# Side-chain substitutions in a minibinder against a nuclear transport factor 2 family protein

The target is a nuclear transport factor 2 family protein from a Trueperaceae bacterium.

Target sequence: MNDGDTNDIDSARRDRRTRAVRRYFDACNAASRSIFAEVLRADCVHYFPPNAGGPYRSRDAIADLWIGFVRAVGSSWTIDRLVCDGVQAVVEWTHFKPDAGEHIRGSEWYEFDDDDMIVGIWAHYASARDVERPANQLEGFPYEEQGYPSAPPPLDDAALASRREATGRA

Starting binder sequence: SDELKADFTAYVAILSESADEEEFKELKEINEEAQEEIEKLDEAKEEGMDEKEYEKKLEELKDHYKKKLKEVAEKFKKKRQ

Modelled complex:
Amino acid sequence: MNDGDTNDIDSARRDRRTRAVRRYFDACNAASRSIFAEVLRADCVHYFPPNAGGPYRSRDAIADLWIGFVRAVGSSWTIDRLVCDGVQAVVEWTHFKPDAGEHIRGSEWYEFDDDDMIVGIWAHYASARDVERPANQLEGFPYEEQGYPSAPPPLDDAALASRREATGRA
Amino acid sequence: SDELKADFTAYVAILSESADEEEFKELKEINEEAQEEIEKLDEAKEEGMDEKEYEKKLEELKDHYKKKLKEVAEKFKKKRQ
């Protein structure tokens, strides 16, 4: 195998892991256990900063959490930035909670197994939770100029149908 | 019930996103209490409690702890005003 062949193999793994992370956000937005099962290993663990709850130590617990957010406050999520080197992935995300009129921002890291399943997720909020400002976000960062959403983008019809089936609401 | 325990965990996580450390401690304590009470009721069901009685008691626990969580959230909302 030459450098070109190794680069193709490394690129393919990077693409698969990138797609797994994007698909994980599809699962969240669709509130879909079957999509969570496509990308999360059964024993996947999701860690959170202090005072946010967790950790959640299975795919089912992680799915329950996000489906619960959709049910309770109409949550949706965006990937605002994604970097993957074929080994690890990092996302900057926004979590919209329309019923609360809020959104928060953060980043999270993804760890994969040899089958490209997500086995670990750990989240970092952009700021401390007890800050009086309404959203966890970076001080002075020009979010709109940088293309970050300030309102939830519309979900497609398939995601809305899936949410209604799973939670009784769109 | 595993579903009710998961629902309370999600509900506490939602309330905690706007909570300071003091409010989070109170929410966490209520959730731990709820988890324990649901586990006791689930054990009683496995030991032969009537299904209709179980469902009634489960609904009572759900209502009781949702109310306690709302009261904490309202207390801290007033404190911040």

All structures and effects on binding described here are computed, not measured.

## The starts of binder helices 1 and 2

Design 1 carries E3->Y, which is predicted to make little difference to binding. Neither the glutamate nor the tyrosine, near the start of helix 1, keeps a steady contact with the target, so the ring appears to have no partner in this pose. The starting sequence remains the baseline.

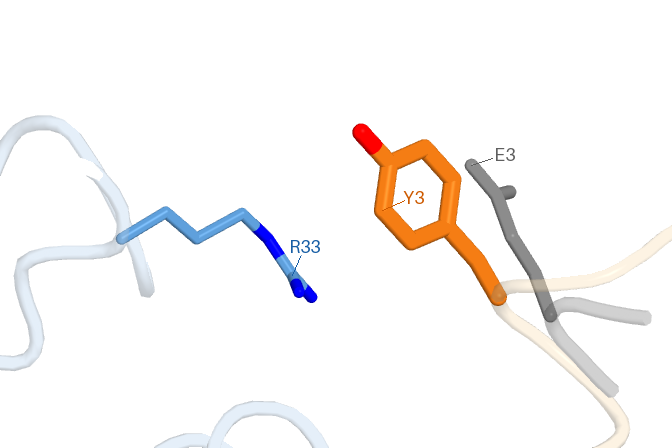
Binder substitution E3->Y near target R33, with the old side chain in gray, the new one in orange and the target in blue. The close-ups each come from a single predicted structure, whose polar contacts are dashed; the text follows the consensus of the predictions, so the two can differ.

Next to the baseline, design 2, with F24->Y, is predicted to bind about equally well. F24 in helix 2 rests against N51 in a target loop. Tyrosine preserves that contact and also reaches target G53, but the wider footprint brings no evident benefit, and the substitution is not kept.

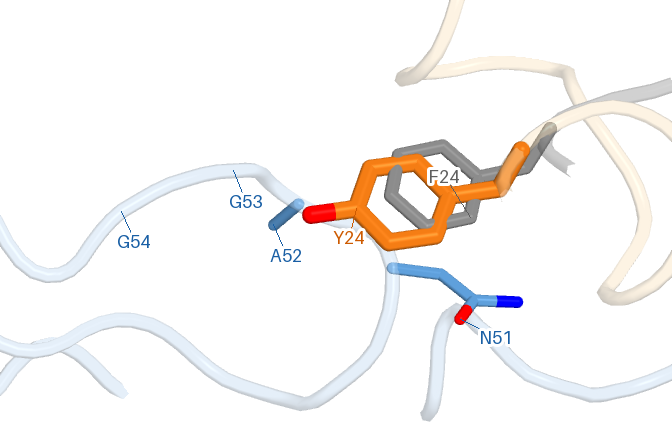
Binder substitution F24->Y with target N51, A52, G53 and G54.

## The C-terminal end of helix 1

With E17->R, in design 3, the complex is expected to be less stable. Binder E17 forms a salt bridge with K97 on a target strand, packs against target F69, K97 and R129, and hydrogen-bonds to R129 through backbone. The arginine variant cannot be placed reliably on the target. A positive charge beside K97 and R129 plausibly turns attraction into repulsion, and E17 stays.

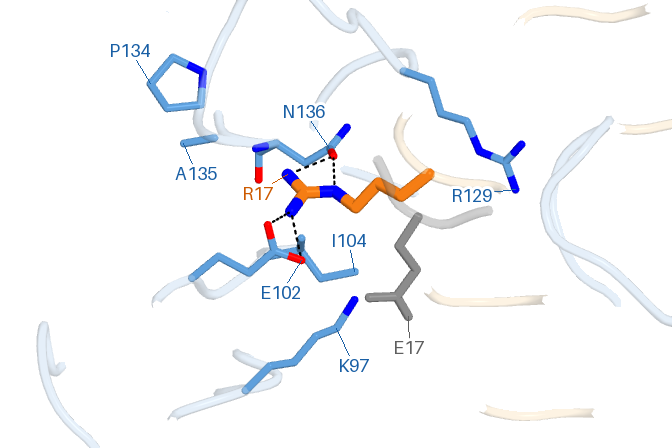
Binder substitution E17->R among target residues including K97, E102 and R129.

Design 4 introduces E17->D, and predicted affinity is down. Aspartate retains the negative charge but is one methylene shorter, and again no dependable binding pose emerges. Charge alone therefore seems insufficient: glutamate's length may be needed to reach target K97. The baseline is unchanged.

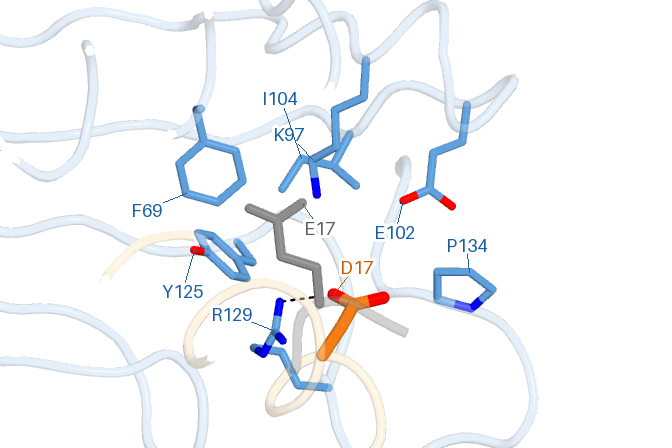
Binder substitution E17->D among target residues including F69, K97 and R129.

Given S16->M, in design 5, predicted binding rises. The backbone hydrogen bond between binder S16 and target R129 gives way to a glancing contact of methionine with target N51 and G53. Elsewhere, binder D2 gains packing and a salt bridge with target R33, and binder T9 meets target D64, while E17 stops packing against R129. Since methionine itself touches so little, the gain may come from a shift in how the whole helix sits. This design becomes the baseline.

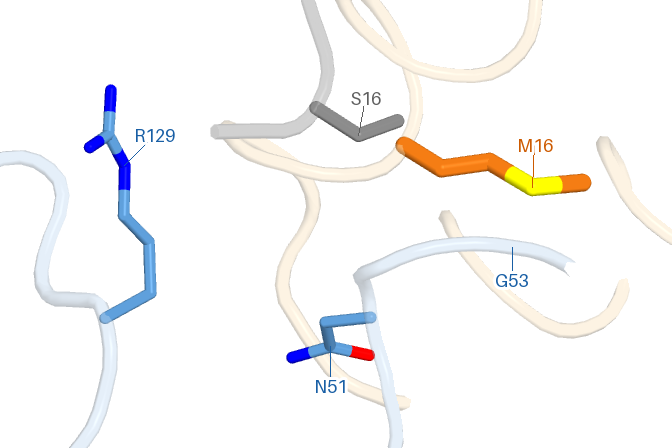
Binder substitution S16->M with target N51, G53 and R129.

## Along helix 1 and into helix 2

In modelled binding, A6->H makes design 6 a large step backward from the baseline. Binder A6 lies against D64 on a target helix, whereas the histidine variant has no well-defined position on the target. Where helices approach closely, a methyl group can fit and an imidazole ring may not. Alanine is retained.

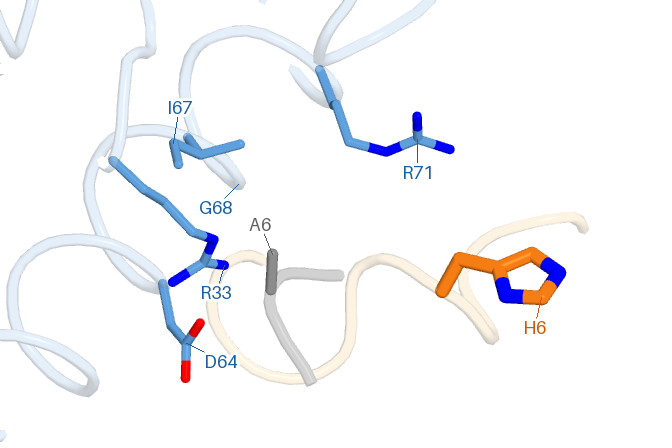
Binder substitution A6->H, laid onto the earlier design's pose, with target R33, D64, I67, G68 and R71.

Design 7, with S18->D, brings a large predicted impairment. Binder S18, at the end of helix 1, only grazes target R129 and V131, and the aspartate variant yields no trustworthy pose. Such light contacts do not explain the loss, although an acidic residue at a helix C-terminus generally opposes the helix dipole. S18 stays.

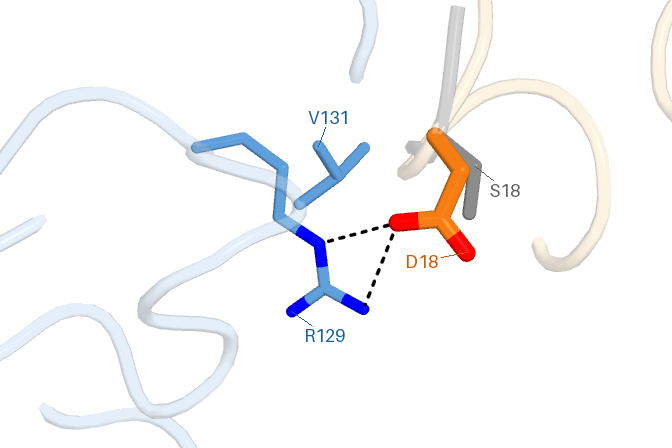
Binder substitution S18->D with target R129 and V131.

Design 8 revisits F24->Y, now alongside M16, and is predicted to bind far better than the baseline. Both rings pack against target N51. Farther away, binder A6 gains contact with target I67, and binder E17 loses a backbone-to-backbone hydrogen bond with N51. These changes do not readily account for so large an effect. The contrast with design 2 suggests that Y24 depends on M16, which borders the same target loop. Both are carried forward in the new baseline.

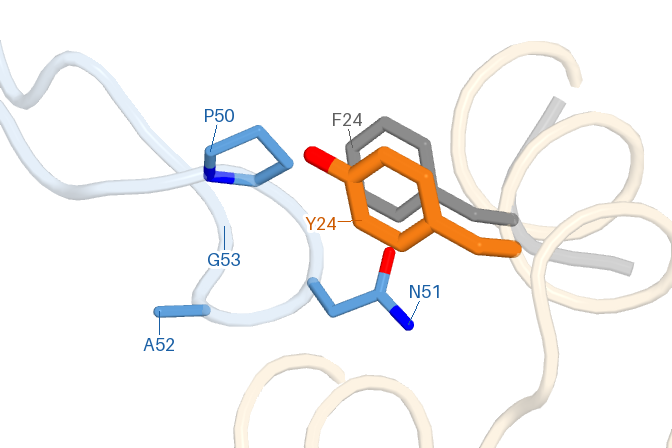
Binder substitution F24->Y with target P50, N51, A52 and G53.

If the binder acquires A6->K, as in design 9, the modelled complex becomes much less stable. A6 now nestles against both D64 and I67 of the target, and with lysine the binding pose is uncertain. Lysine could in principle pair with D64, but this result and the histidine one together suggest too little room for a large side chain. A6 is kept.

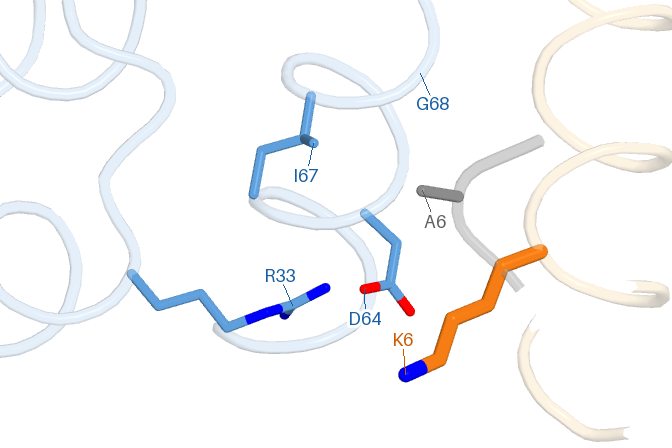
Binder substitution A6->K with target R33, D64, I67 and G68.

For design 10, carrying E17->L, computed affinity is sharply down. In this baseline, binder E17 forms its salt bridge with target K97 and again packs against R129, though it also lies near the like charge of target E102. Leucine would remove both the repulsion and the salt bridge, and the variant has no reliable pose. With arginine and aspartate also faring worse, the site appears to need glutamate's charge and reach together, so it is retained.

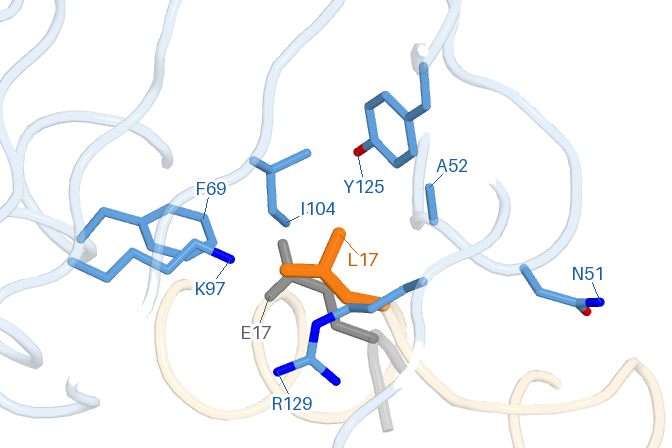
Binder substitution E17->L among target residues including F69, K97 and R129.

Predicted binding drops steeply with M16->R in design 11. Methionine only brushes target N51 and G53, yet the arginine variant cannot be positioned with confidence. The contacts leave the cause open; a bulky, charged tip may be harder to accommodate beside this loop than a neutral, flexible chain. M16 remains.

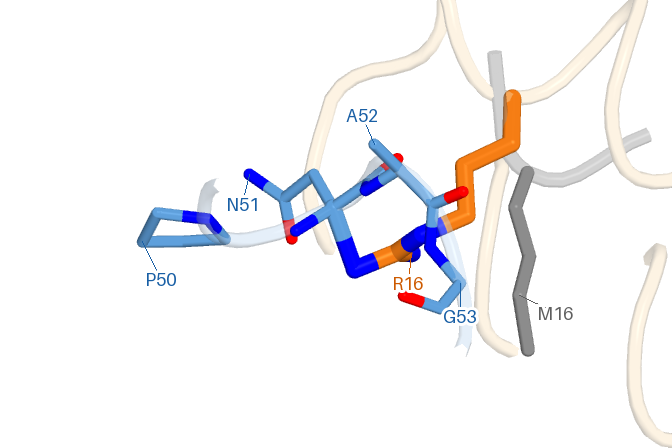
Binder substitution M16->R with target P50, N51, A52 and G53.

## The helix-to-helix face

Design 12 carries K5->I, a major setback in predicted binding relative to the baseline. Binder K5, in helix 1, makes only marginal contact with target D64, whereas isoleucine packs against it. Binder A10 also gains target F69, but A6 loses I67. Closer packing does not help here, perhaps because a branched, nonpolar group suits an acidic neighbor less well than lysine does. The substitution is discarded.

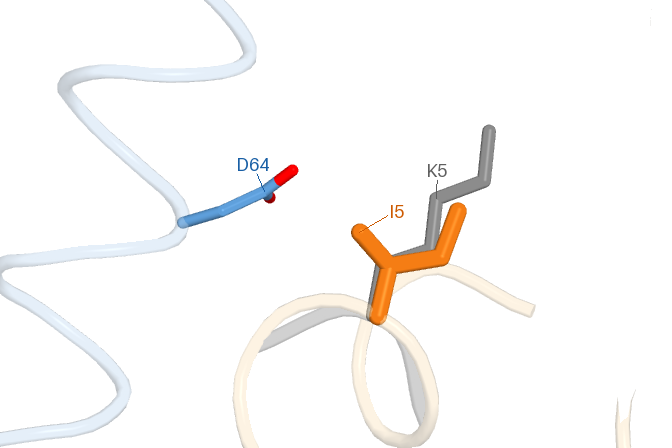
Binder substitution K5->I with target D64.

Design 13 returns to E3->Y, this time a large predicted improvement. In the current baseline, binder E3 already lies against target R71. Tyrosine keeps that partner and extends to I67 and to A166, in another target helix. Binder A10 gains target F69, while D2 loses its packing and salt bridge with R33, and D7 stops packing against R71 but keeps its salt bridge.

An aromatic ring is well suited to covering nonpolar side chains and lying along an arginine. The same substitution made little difference in design 1, so M16 and Y24 have probably brought position 3 within reach of this patch, though their separate roles are unresolved. This design becomes the baseline.

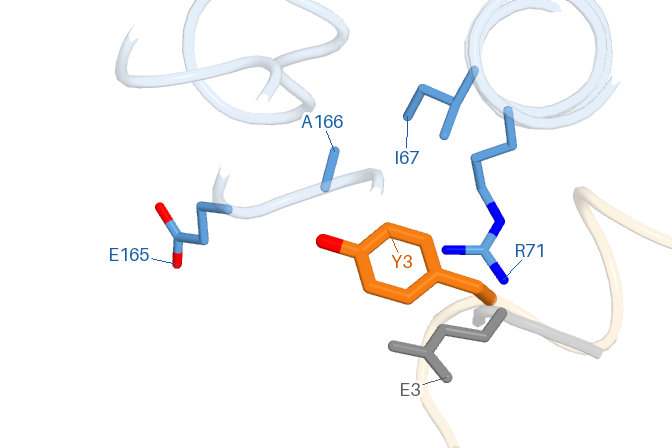
Binder substitution E3->Y with target I67, R71, E165 and A166.

Compared with that baseline, design 14, with Y3->S, is expected to bind far worse. Serine gives up target I67 and A166 and scarcely reaches R71. Binder D2 recovers its packing and salt bridge with target R33, and E17 regains a backbone hydrogen bond to R129, but these do not compensate. The result supports a role for the ring's broad surface, and Y3 stays.

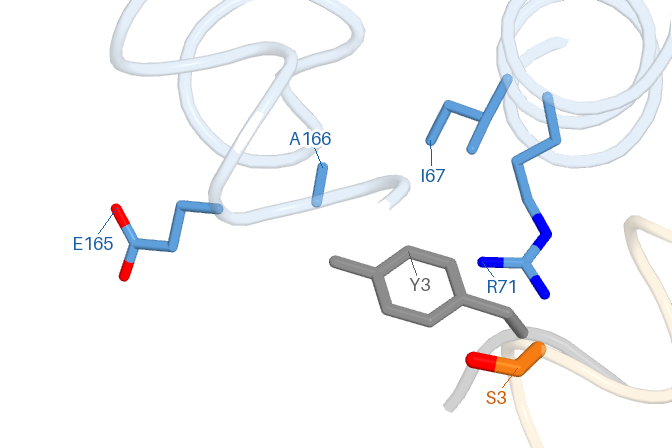
Binder substitution Y3->S with target I67, R71, E165 and A166.

With I14->Q, in design 15, the complex is predicted to be much less stable. Both side chains contact target F69 from helix 1. With glutamine, however, binder Y3 loses I67 and A10 loses F69, while E17 moves away from the like charge of target E102. A polar amide is probably a poorer partner for the phenyl ring, and the effect seems to spread along the helix. I14 is retained.

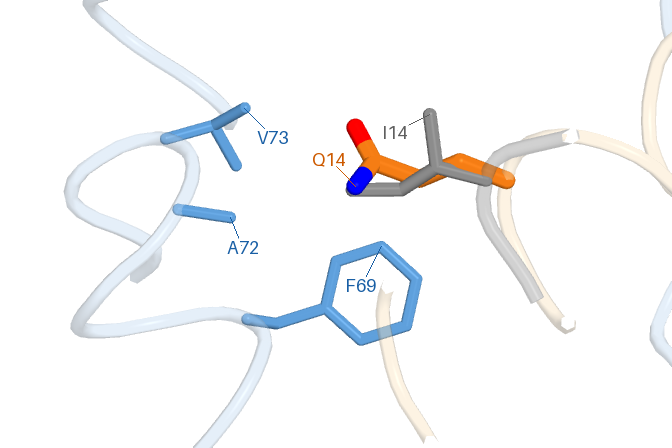
Binder substitution I14->Q with target F69, A72 and V73.

Design 16 introduces D7->E, and predicted affinity falls markedly. Binder D7, in helix 1, forms a salt bridge with target R71, but glutamate holds no lasting contact with the target, and Y3 also loses I67. The extra methylene may carry the carboxylate out of position and disturb the neighboring tyrosine, which shares R71. The baseline stands.

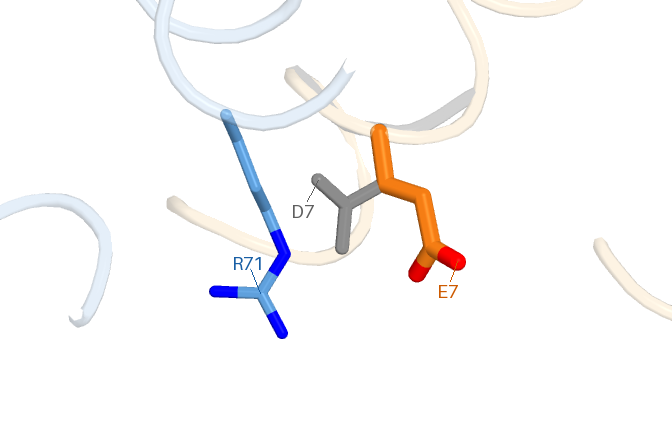
Binder substitution D7->E with target R71.

## What the target asks of a binder

The best design overall is design 13, which combines E3->Y, S16->M and F24->Y. It is predicted to bind far better than the starting sequence, and its interface is modelled with confidence.

Final binder sequence: SDYLKADFTAYVAILMESADEEEYKELKEINEEAQEEIEKLDEAKEEGMDEKEYEKKLEELKDHYKKKLKEVAEKFKKKRQ

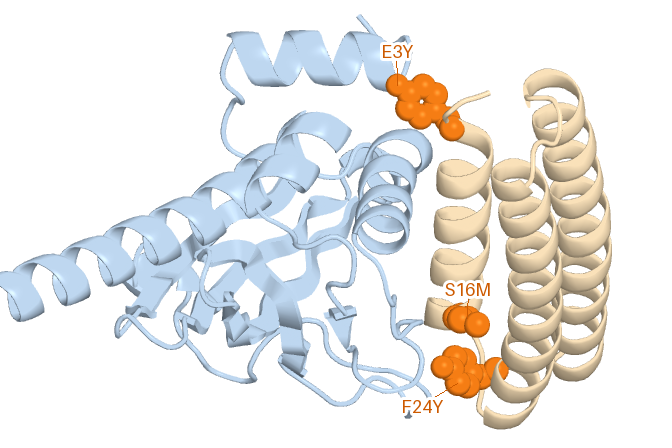
The whole final complex, with the target in pale blue, the binder in pale orange and the side chains that differ from the start as orange spheres.

The predictions favor a binder whose helix 1 lies closely along the target helix bearing D64 to V73. They favor an aromatic ring at binder position 3 over target I67, R71 and A166, a small residue at 6 against D64 and I67, and a hydrophobic one at 14 against F69. Binder T9 meets target Y56, D64 and L65, A10 meets G68 and F69, and A13 meets F69, although none of these binder positions is varied.

Acidic side chains appear to need the proper length as well as charge: aspartate at binder position 7 for target R71, and glutamate at 17 for target K97. At the target's N51 loop, the predictions favor binder M16 together with Y24, with A19 adding a backbone hydrogen bond. The tyrosines at 3 and 24 help only after other substitutions are in place, so a neutral result in one background need not hold in another.

The predictions disfavor bulk at binder position 6, a small side chain at 3, a polar one at 14, and swaps between aspartate and glutamate at 7 or 17. Arginine or leucine at 17 is also best avoided. Even the lightly contacting positions are sensitive, with isoleucine at 5, arginine at 16 and aspartate at 18 each predicted to weaken binding greatly.